Biochemist: What is the target, and where does the binder sit?

Structural biologist: It is a bacterial cyanovirin-N domain-containing protein, possibly just one domain. The site combines strands with loops, including the N-terminal segment.

Biochemist: The target sequence is: MDSYLREQGTSDSDNGSSSGQNLTLICYGEGRKPTVANRYGYEWNDRRHRYEASNRVELTTGDFDSEVQVEIRGSQGKIHLTGKLIPPIHSGGDNGWWPLYDLQVSPDRITGKYRMNELNKPRVNIDRRSGRIAIDGIEKFRGECNSGDWGGSRTRF

Our starting 86-residue minibinder is: DELTARQLLDLMARAREEIEREPGLSEETRRGVRELLRGLYQELRARYEAGEDEEELRRRYAERVATRLYAARQLVEEDRERRRRQ

Computed backbone of the complex, before any changes:
């Protein structure tokens, strides 16, 4: 468990867009994560020859409100995660920030990935026209983003 | 950089061994972790030993294994937190 799940990816892949300005996106939405629930029932006990109460675990999903921030500076980016969007098995991170790799910034879309562990490397996809964000990993997030003032004209980003 | 089916099996086995060795973990927590991992481990191992295609096994099981390890770790962390509050 530990060797792969604690490993922080070191290689950064960027596609460099020197026209990428400082962008700060604040995104609000809903997260979803694996959750364990108790399942109560009765099971036959062969040794005691009777049905007995039981408490079993069941894997399910849980929903929660959350927010993320995305910061783009030149050819580099990072994402801020809070609370329940941070999985229990992770490495790296700097005060809630993880670097984005495989970052691609185009006029209508921002995509990238961040690495929590060897089996959890969420993909980020932001539609700049609609302002929608989707994060897909073991945890998931769906929301809408806004940016700060862009001079005198306000657009999505 | 994707894990093989054998590596996925090894990860689940190591998770199981870790909870067996952790002092102070409640029996309820140990049982929960074993329950989360047992079925998936047996299923993947059977297909792996039957010689099924490695790429298909990886694609079919990687996310399932990751999800179960995530959940198992949640149980352990909750147990640790309960013990600190005593």
């Amino acid at each position: 468990m530990d060797s792969y799940l604690r490993e922080q990816g070191t290689s950064d892949s960027d596609n460099g867009s020197s026209s990428g300005q400082n962008l700060t996106l604040i995104c609000y939405g809903e997260g979803r994560k694996p959750t364990v629930a108790n399942r109560y029932g009765y099971e036959w006990n062969d040794r005691r020859h009777r049905y007995e109460a039981s408490n079993r675990v069941e894997l399910t999903t849980g929903d929660f409100d959350s927010e993320v921030q995305v910061e783009i500076r030149g050819s580099q980016g990072k994402i801020h995660l809070t609370g329940k969007l941070i999985p229990p098995i992770h490495s790296g991170g700097d005060n809630g920030w993880w670097p984005l790799y495989d970052l691609q910034v185009s006029p209508d879309r921002i995509t990238g990935k961040y690495r929590m562990n060897e089996l959890n490397k969420p993909r980020v996809n932001i539609d700049r026209r609609s302002g929608r964000i989707a994060i897909d990993g073991i945890e998931k997030f769906r929301g809408e983003c806004n940016s700060g003032d862009w001079g005198g004209s306000r657009t999505r980003f | 950089d994707e894990l093989t089916a054998r590596q996925l099996l090894d990860l689940m086995a190591r998770a199981r061994e870790e909870i067996e060795r952790e002092p102070g973990l409640s029996e309820e927590t140990r049982r929960g972790v074993r329950e989360l991992l047992r079925g998936l481990y047996q299923e993947l191992r059977a297909r792996y030993e039957a010689g099924e295609d490695e790429e298909e096994l990886r694609r079919r099981y990687a996310e399932r294994v990751a999800t179960r390890l995530y959940a198992a770790r949640q149980l352990v962390e909750e147990d640790r937190e309960r013990r600190r509050r005593q």

Structural biologist: Every structure and change in binding here is predicted, not measured.

Biochemist: Take the binder swaps G32L and Q74M. G32 in helix 2 grazes target V57, and Q74 in helix 3 hydrogen-bonds to target P34's backbone.

Structural biologist: This mutant is predicted to bind more tightly and becomes the baseline. L32 packs against target R56 and V57, M74 brushes target K33, P34, T35 and P88, and binder R31 gains a hydrogen bond to target N55's backbone. Added nonpolar contact may help, though neither swap is isolated.

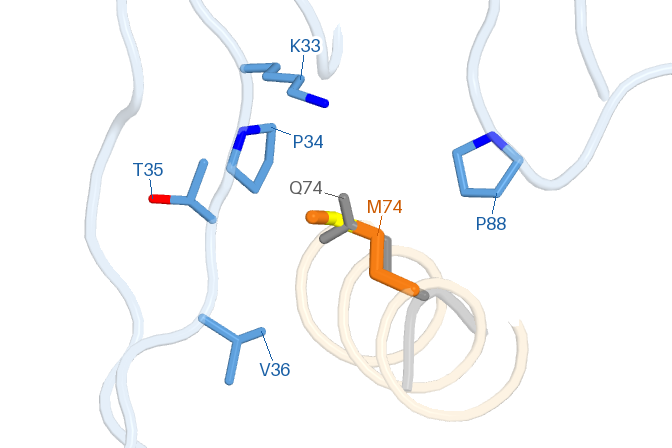
Q74M near target K33, P34, T35, V36 and P88, with the old side chain gray, the new orange and target residues blue. Here and below, any dashes link polar atoms that lie close in one sampled model; the discussion ignores those that don't recur across predictions.

Biochemist: What about L8A with A66T? L8 in helix 1 and A66 in helix 3 both contact target L119, and A66 also meets target I138.

Structural biologist: Predicted binding is far weaker, with no reliable placement of the binder. Disturbed packing around L119 is a plausible cause.

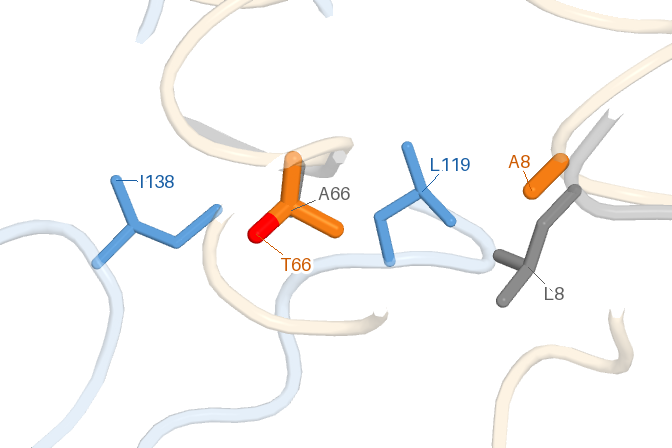
A66T and L8A beside target L119 and I138.

Biochemist: And L3F with Y70R? L3, in the opening loop, touches target L119. Y70 in helix 3 lies against target P34, P87, P88, I138 and E139, hydrogen-bonding to E139.

Structural biologist: They are predicted to impair binding severely. The binder's position becomes uncertain, so contacts cannot show which swap is responsible.

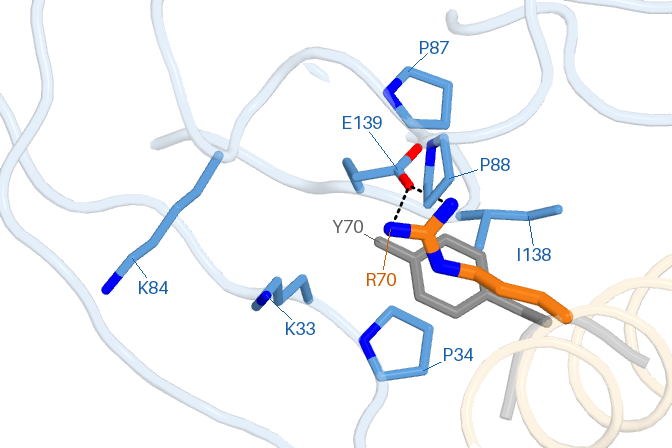
Y70R among target P34, P87, P88, I138 and E139.

Biochemist: Suppose Y70R comes with V65S, where the valine just reaches target L119?

Structural biologist: That mutant is predicted to bind more weakly. S65 has no stable contact. R70 forms a salt bridge with target E139 and hydrogen-bonds to target P34's backbone, but loses target P87 and I138. Charge pairing probably cannot replace an aromatic ring among prolines, although V65S may contribute.

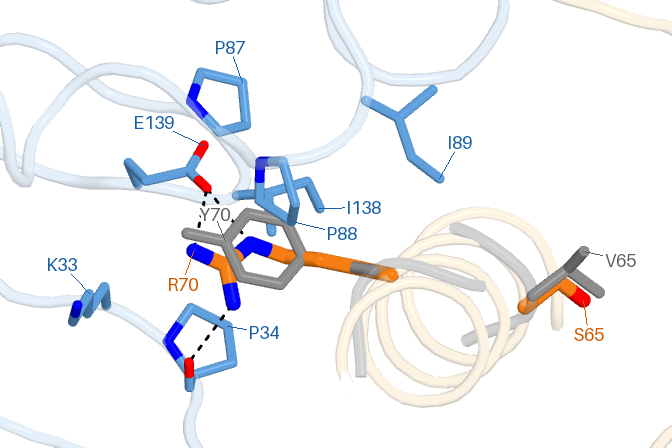
Y70R and V65S, with target P34, P88, I138 and E139.

Biochemist: What does L8G do alone, removing a side chain that rests on target L119?

Structural biologist: It is predicted to impair binding. G8 makes no lasting contact, and binder A66 also loses L119. Leucine likely supports this hydrophobic cluster, and glycine may loosen the helix too.

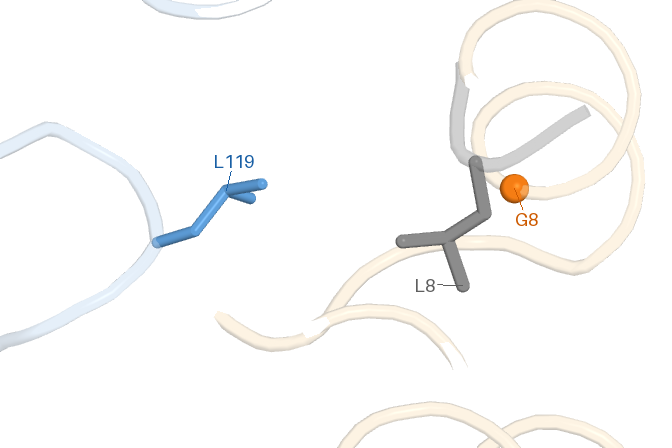
L8G beside target L119.

Biochemist: How about L3P with A66E? Both original residues contact target L119, and A66 also touches target I138.

Structural biologist: Predicted binding is essentially unchanged, so the baseline stays. Those contacts survive, while E66 hydrogen-bonds to target N117 and packs against target N120. Its aliphatic stem may preserve the packing while its charged tip finds a polar partner.

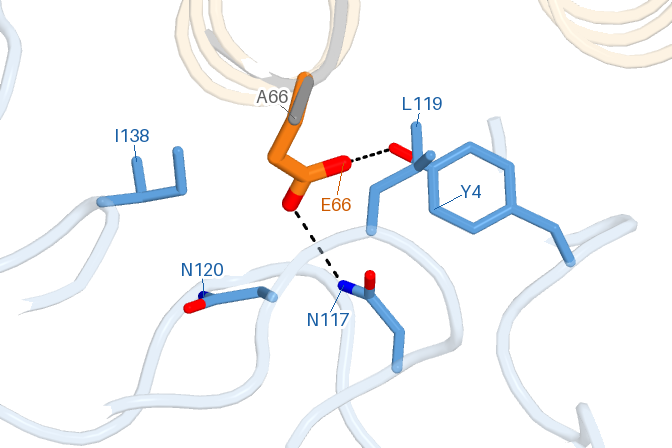
A66E near target N117, L119, N120 and I138, with the old binder overlaid on the new pose.

Biochemist: Next, R31N with R73L. R31 in helix 2 packs against and hydrogen-bonds to target N55; R73 in helix 3 lies on target P88 and I89.

Structural biologist: The prediction is weaker binding. N31 loses its hold, and L73 keeps only I89. Arginine's reach may matter at either position.

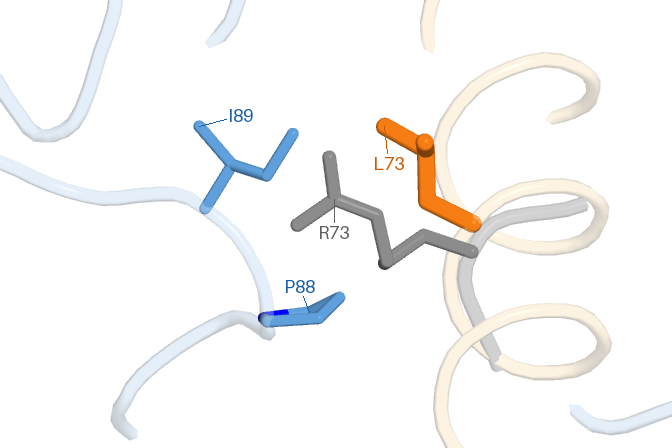
R73L beside target P88 and I89.

Biochemist: And A71V? That helix 3 alanine only skims target V36 and L59.

Structural biologist: It is predicted to improve binding and joins the baseline. V71 packs against target P34, T35 and L59, although binder L75 loses its packing on V36. The branched, nonpolar side chain seems to fill space that alanine leaves open.

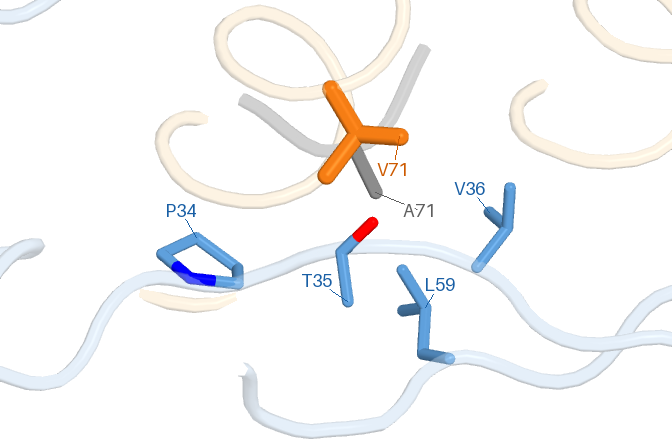
A71V against target P34, T35, V36 and L59.

Biochemist: What of R31S with L75K? R31 now only brushes target N55, and L75 grazes target V36.

Structural biologist: The mutant is predicted to bind more weakly, in a different pose. Neither new residue keeps a steady contact. Losing such light contacts hardly explains the shift.

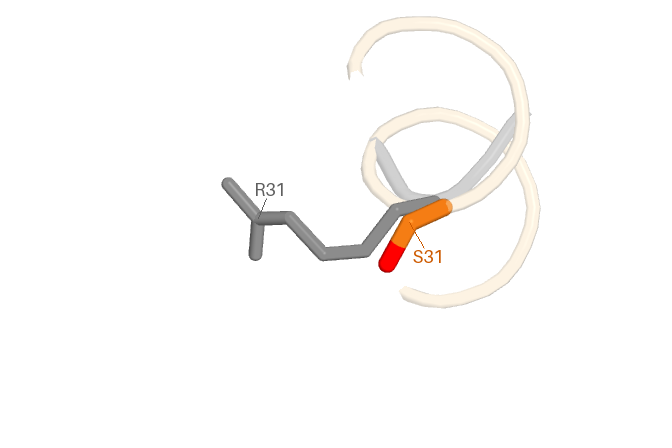
R31S, with the old binder overlaid on the new pose and no target residue near enough to draw.

Biochemist: Consider A15V with M74Q. A15 in helix 1 has no consistent partner, while M74 rests on target T35.

Structural biologist: These are predicted to impair binding. The pose changes, and neither residue holds the target. Restoring glutamine does not restore its original hydrogen bond, hinting that methionine suits this baseline, though A15V clouds the comparison.

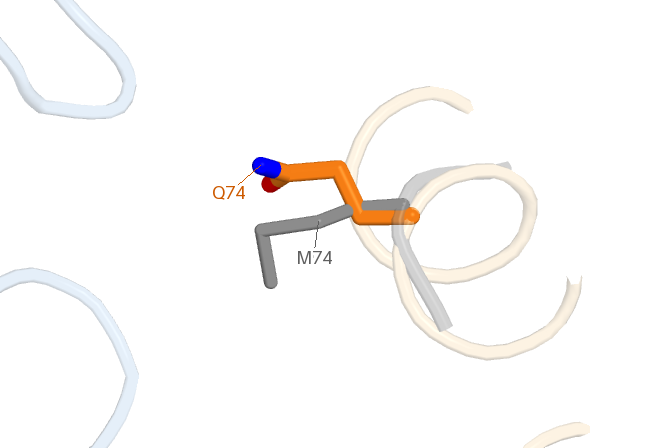
M74Q, with the old binder overlaid on the new pose and no target residue close enough to show.

Biochemist: Then L11V with R14E, both in helix 1? L11 contacts target L119, and R14 has no regular contact.

Structural biologist: Binding is predicted to be tighter, and both swaps enter the baseline. V11 packs against target Y4, while E14 lightly meets target M1, D2 and S3. The helix may fit the target's N-terminal segment better, but the credit cannot be divided.

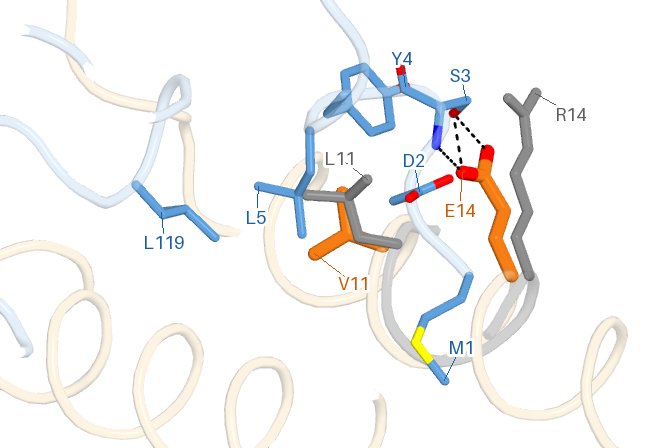
L11V and R14E near target M1, D2, S3, Y4 and L119.

Biochemist: How do D1N and A15W fare? D1 skims target E118 and K121, and A15 now packs against target M1.

Structural biologist: Together they are predicted to impair binding. N1's backbone hydrogen-bonds to K121, while W15 leaves M1 and only grazes target I89. Tryptophan may fit poorly, or the lost charge may matter.

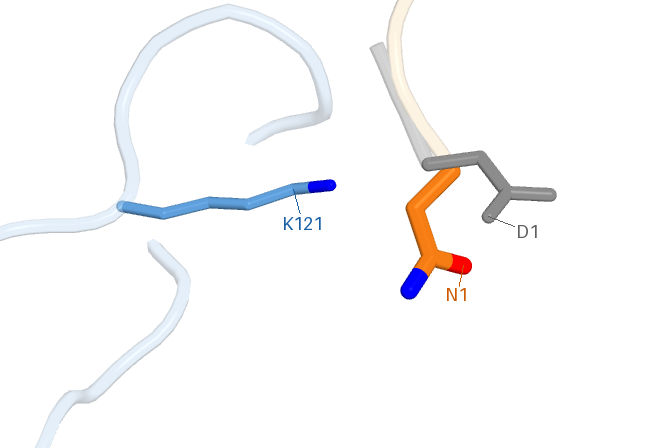
D1N beside target K121.

Biochemist: And R68E, where the helix 3 arginine lies against target L59?

Structural biologist: That swap alone is predicted to impair binding drastically, leaving no dependable pose. Arginine's long stem probably covers the leucine, whereas glutamate would bring charge closer to it. Reversing the charge could also disturb the binder itself.

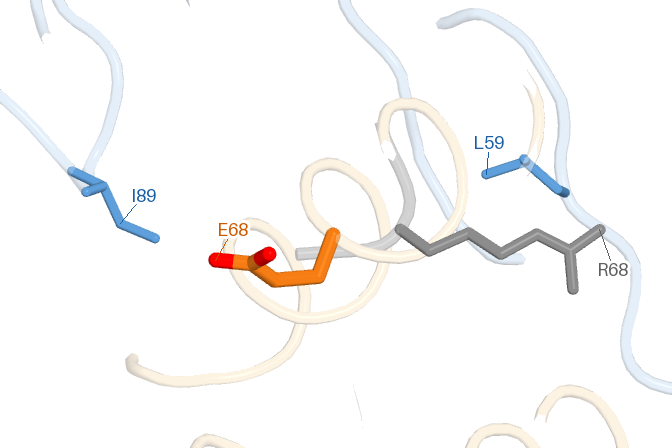
R68E near target L59 and I89.

Biochemist: What about V71N with E77H? V71 now touches target P34, T35, V36 and L59; E77 just reaches target P88.

Structural biologist: This mutant is predicted to bind much more weakly. N71 keeps only P34 and V36, H77 has no stable contact, and binder L8, V11 and M74 lose their previous partners. An amide likely suits this largely nonpolar patch poorly, though E77H may share the blame.

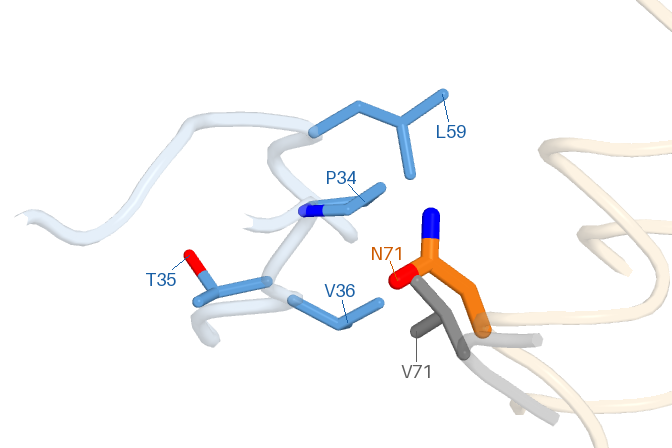
V71N against target P34, T35, V36 and L59.

Biochemist: Take D1E, at the residue brushing target E118 and K121.

Structural biologist: It is predicted to bind about as well, and the baseline stands. E1 makes the same light contacts, so the acid's length seems unimportant.

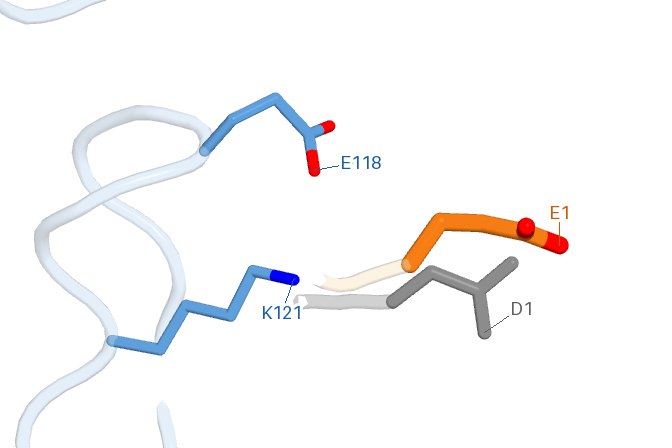
D1E near target E118 and K121.

Biochemist: And A15L with L32M? A15 rests on target M1, and L32 on target V57.

Structural biologist: Predicted binding hardly changes, and neither is kept. L15 loses M1, while M32 and binder L36 both pack against target V36 and V57. Gains and losses may cancel.

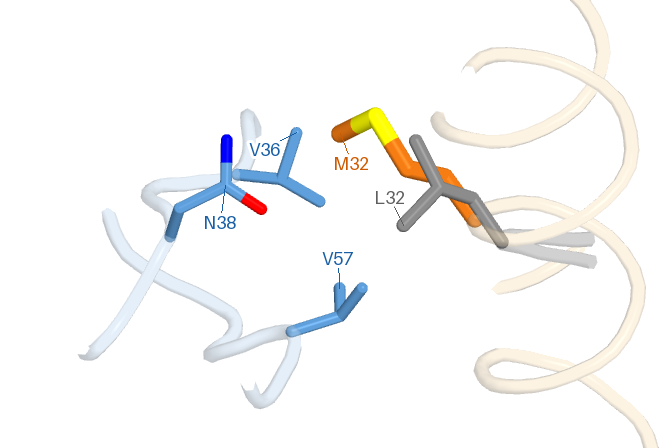
L32M beside target V36, N38 and V57.

Biochemist: What about L69M with L75Y in helix 3? L69 contacts target L5, and L75 skims target V36.

Structural biologist: They are predicted to impair binding sharply. M69 moves to target L119 and Y75 packs against V36, but binder L8 and V11 lose target L119 and Y4, respectively. The new packing may displace helix 1.

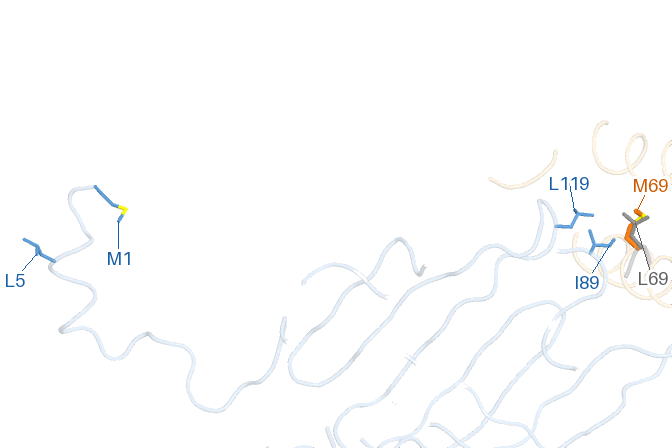
L69M among target M1, L5, I89 and L119.

Biochemist: Which design comes out best overall?

Structural biologist: The one carrying L11V, R14E, G32L, A71V and Q74M. It is predicted to bind far more tightly than the start, with a confidently modelled interface.

Its sequence is: DELTARQLLDVMAEAREEIEREPGLSEETRRLVRELLRGLYQELRARYEAGEDEEELRRRYAERVATRLYVARMLVEEDRERRRRQ

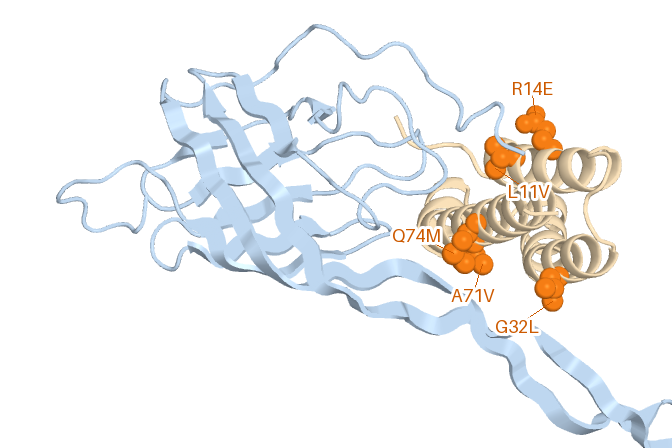
The final complex, with target pale blue, binder pale orange and changed side chains as orange spheres.

Biochemist: So what does this target want from a binder?

Structural biologist: The predictions favor broad, mostly nonpolar packing centered on helix 3. Binder Y70 supplies a ring for the target's prolines and I138, plus a hydrogen bond to target E139. Small, hydrophobic V71 fits against target P34 through V36, and the long R68 covers target L59. Binder L8 on target L119 is also favored.

Support comes mostly from paired swaps for binder V11 on target Y4, L69 on target L5, L32 on target V57, M74 on target T35, and R73 on target P88 and I89. Binder positions 1, 3, 15, 32 and 66 tolerate certain substitutions.

The predictions argue against glycine at binder position 8 and glutamate at 68. Less conclusively, they disfavor arginine at 70, asparagine at 71, and new contacts that cost helix 1 its hold on target Y4 and L119.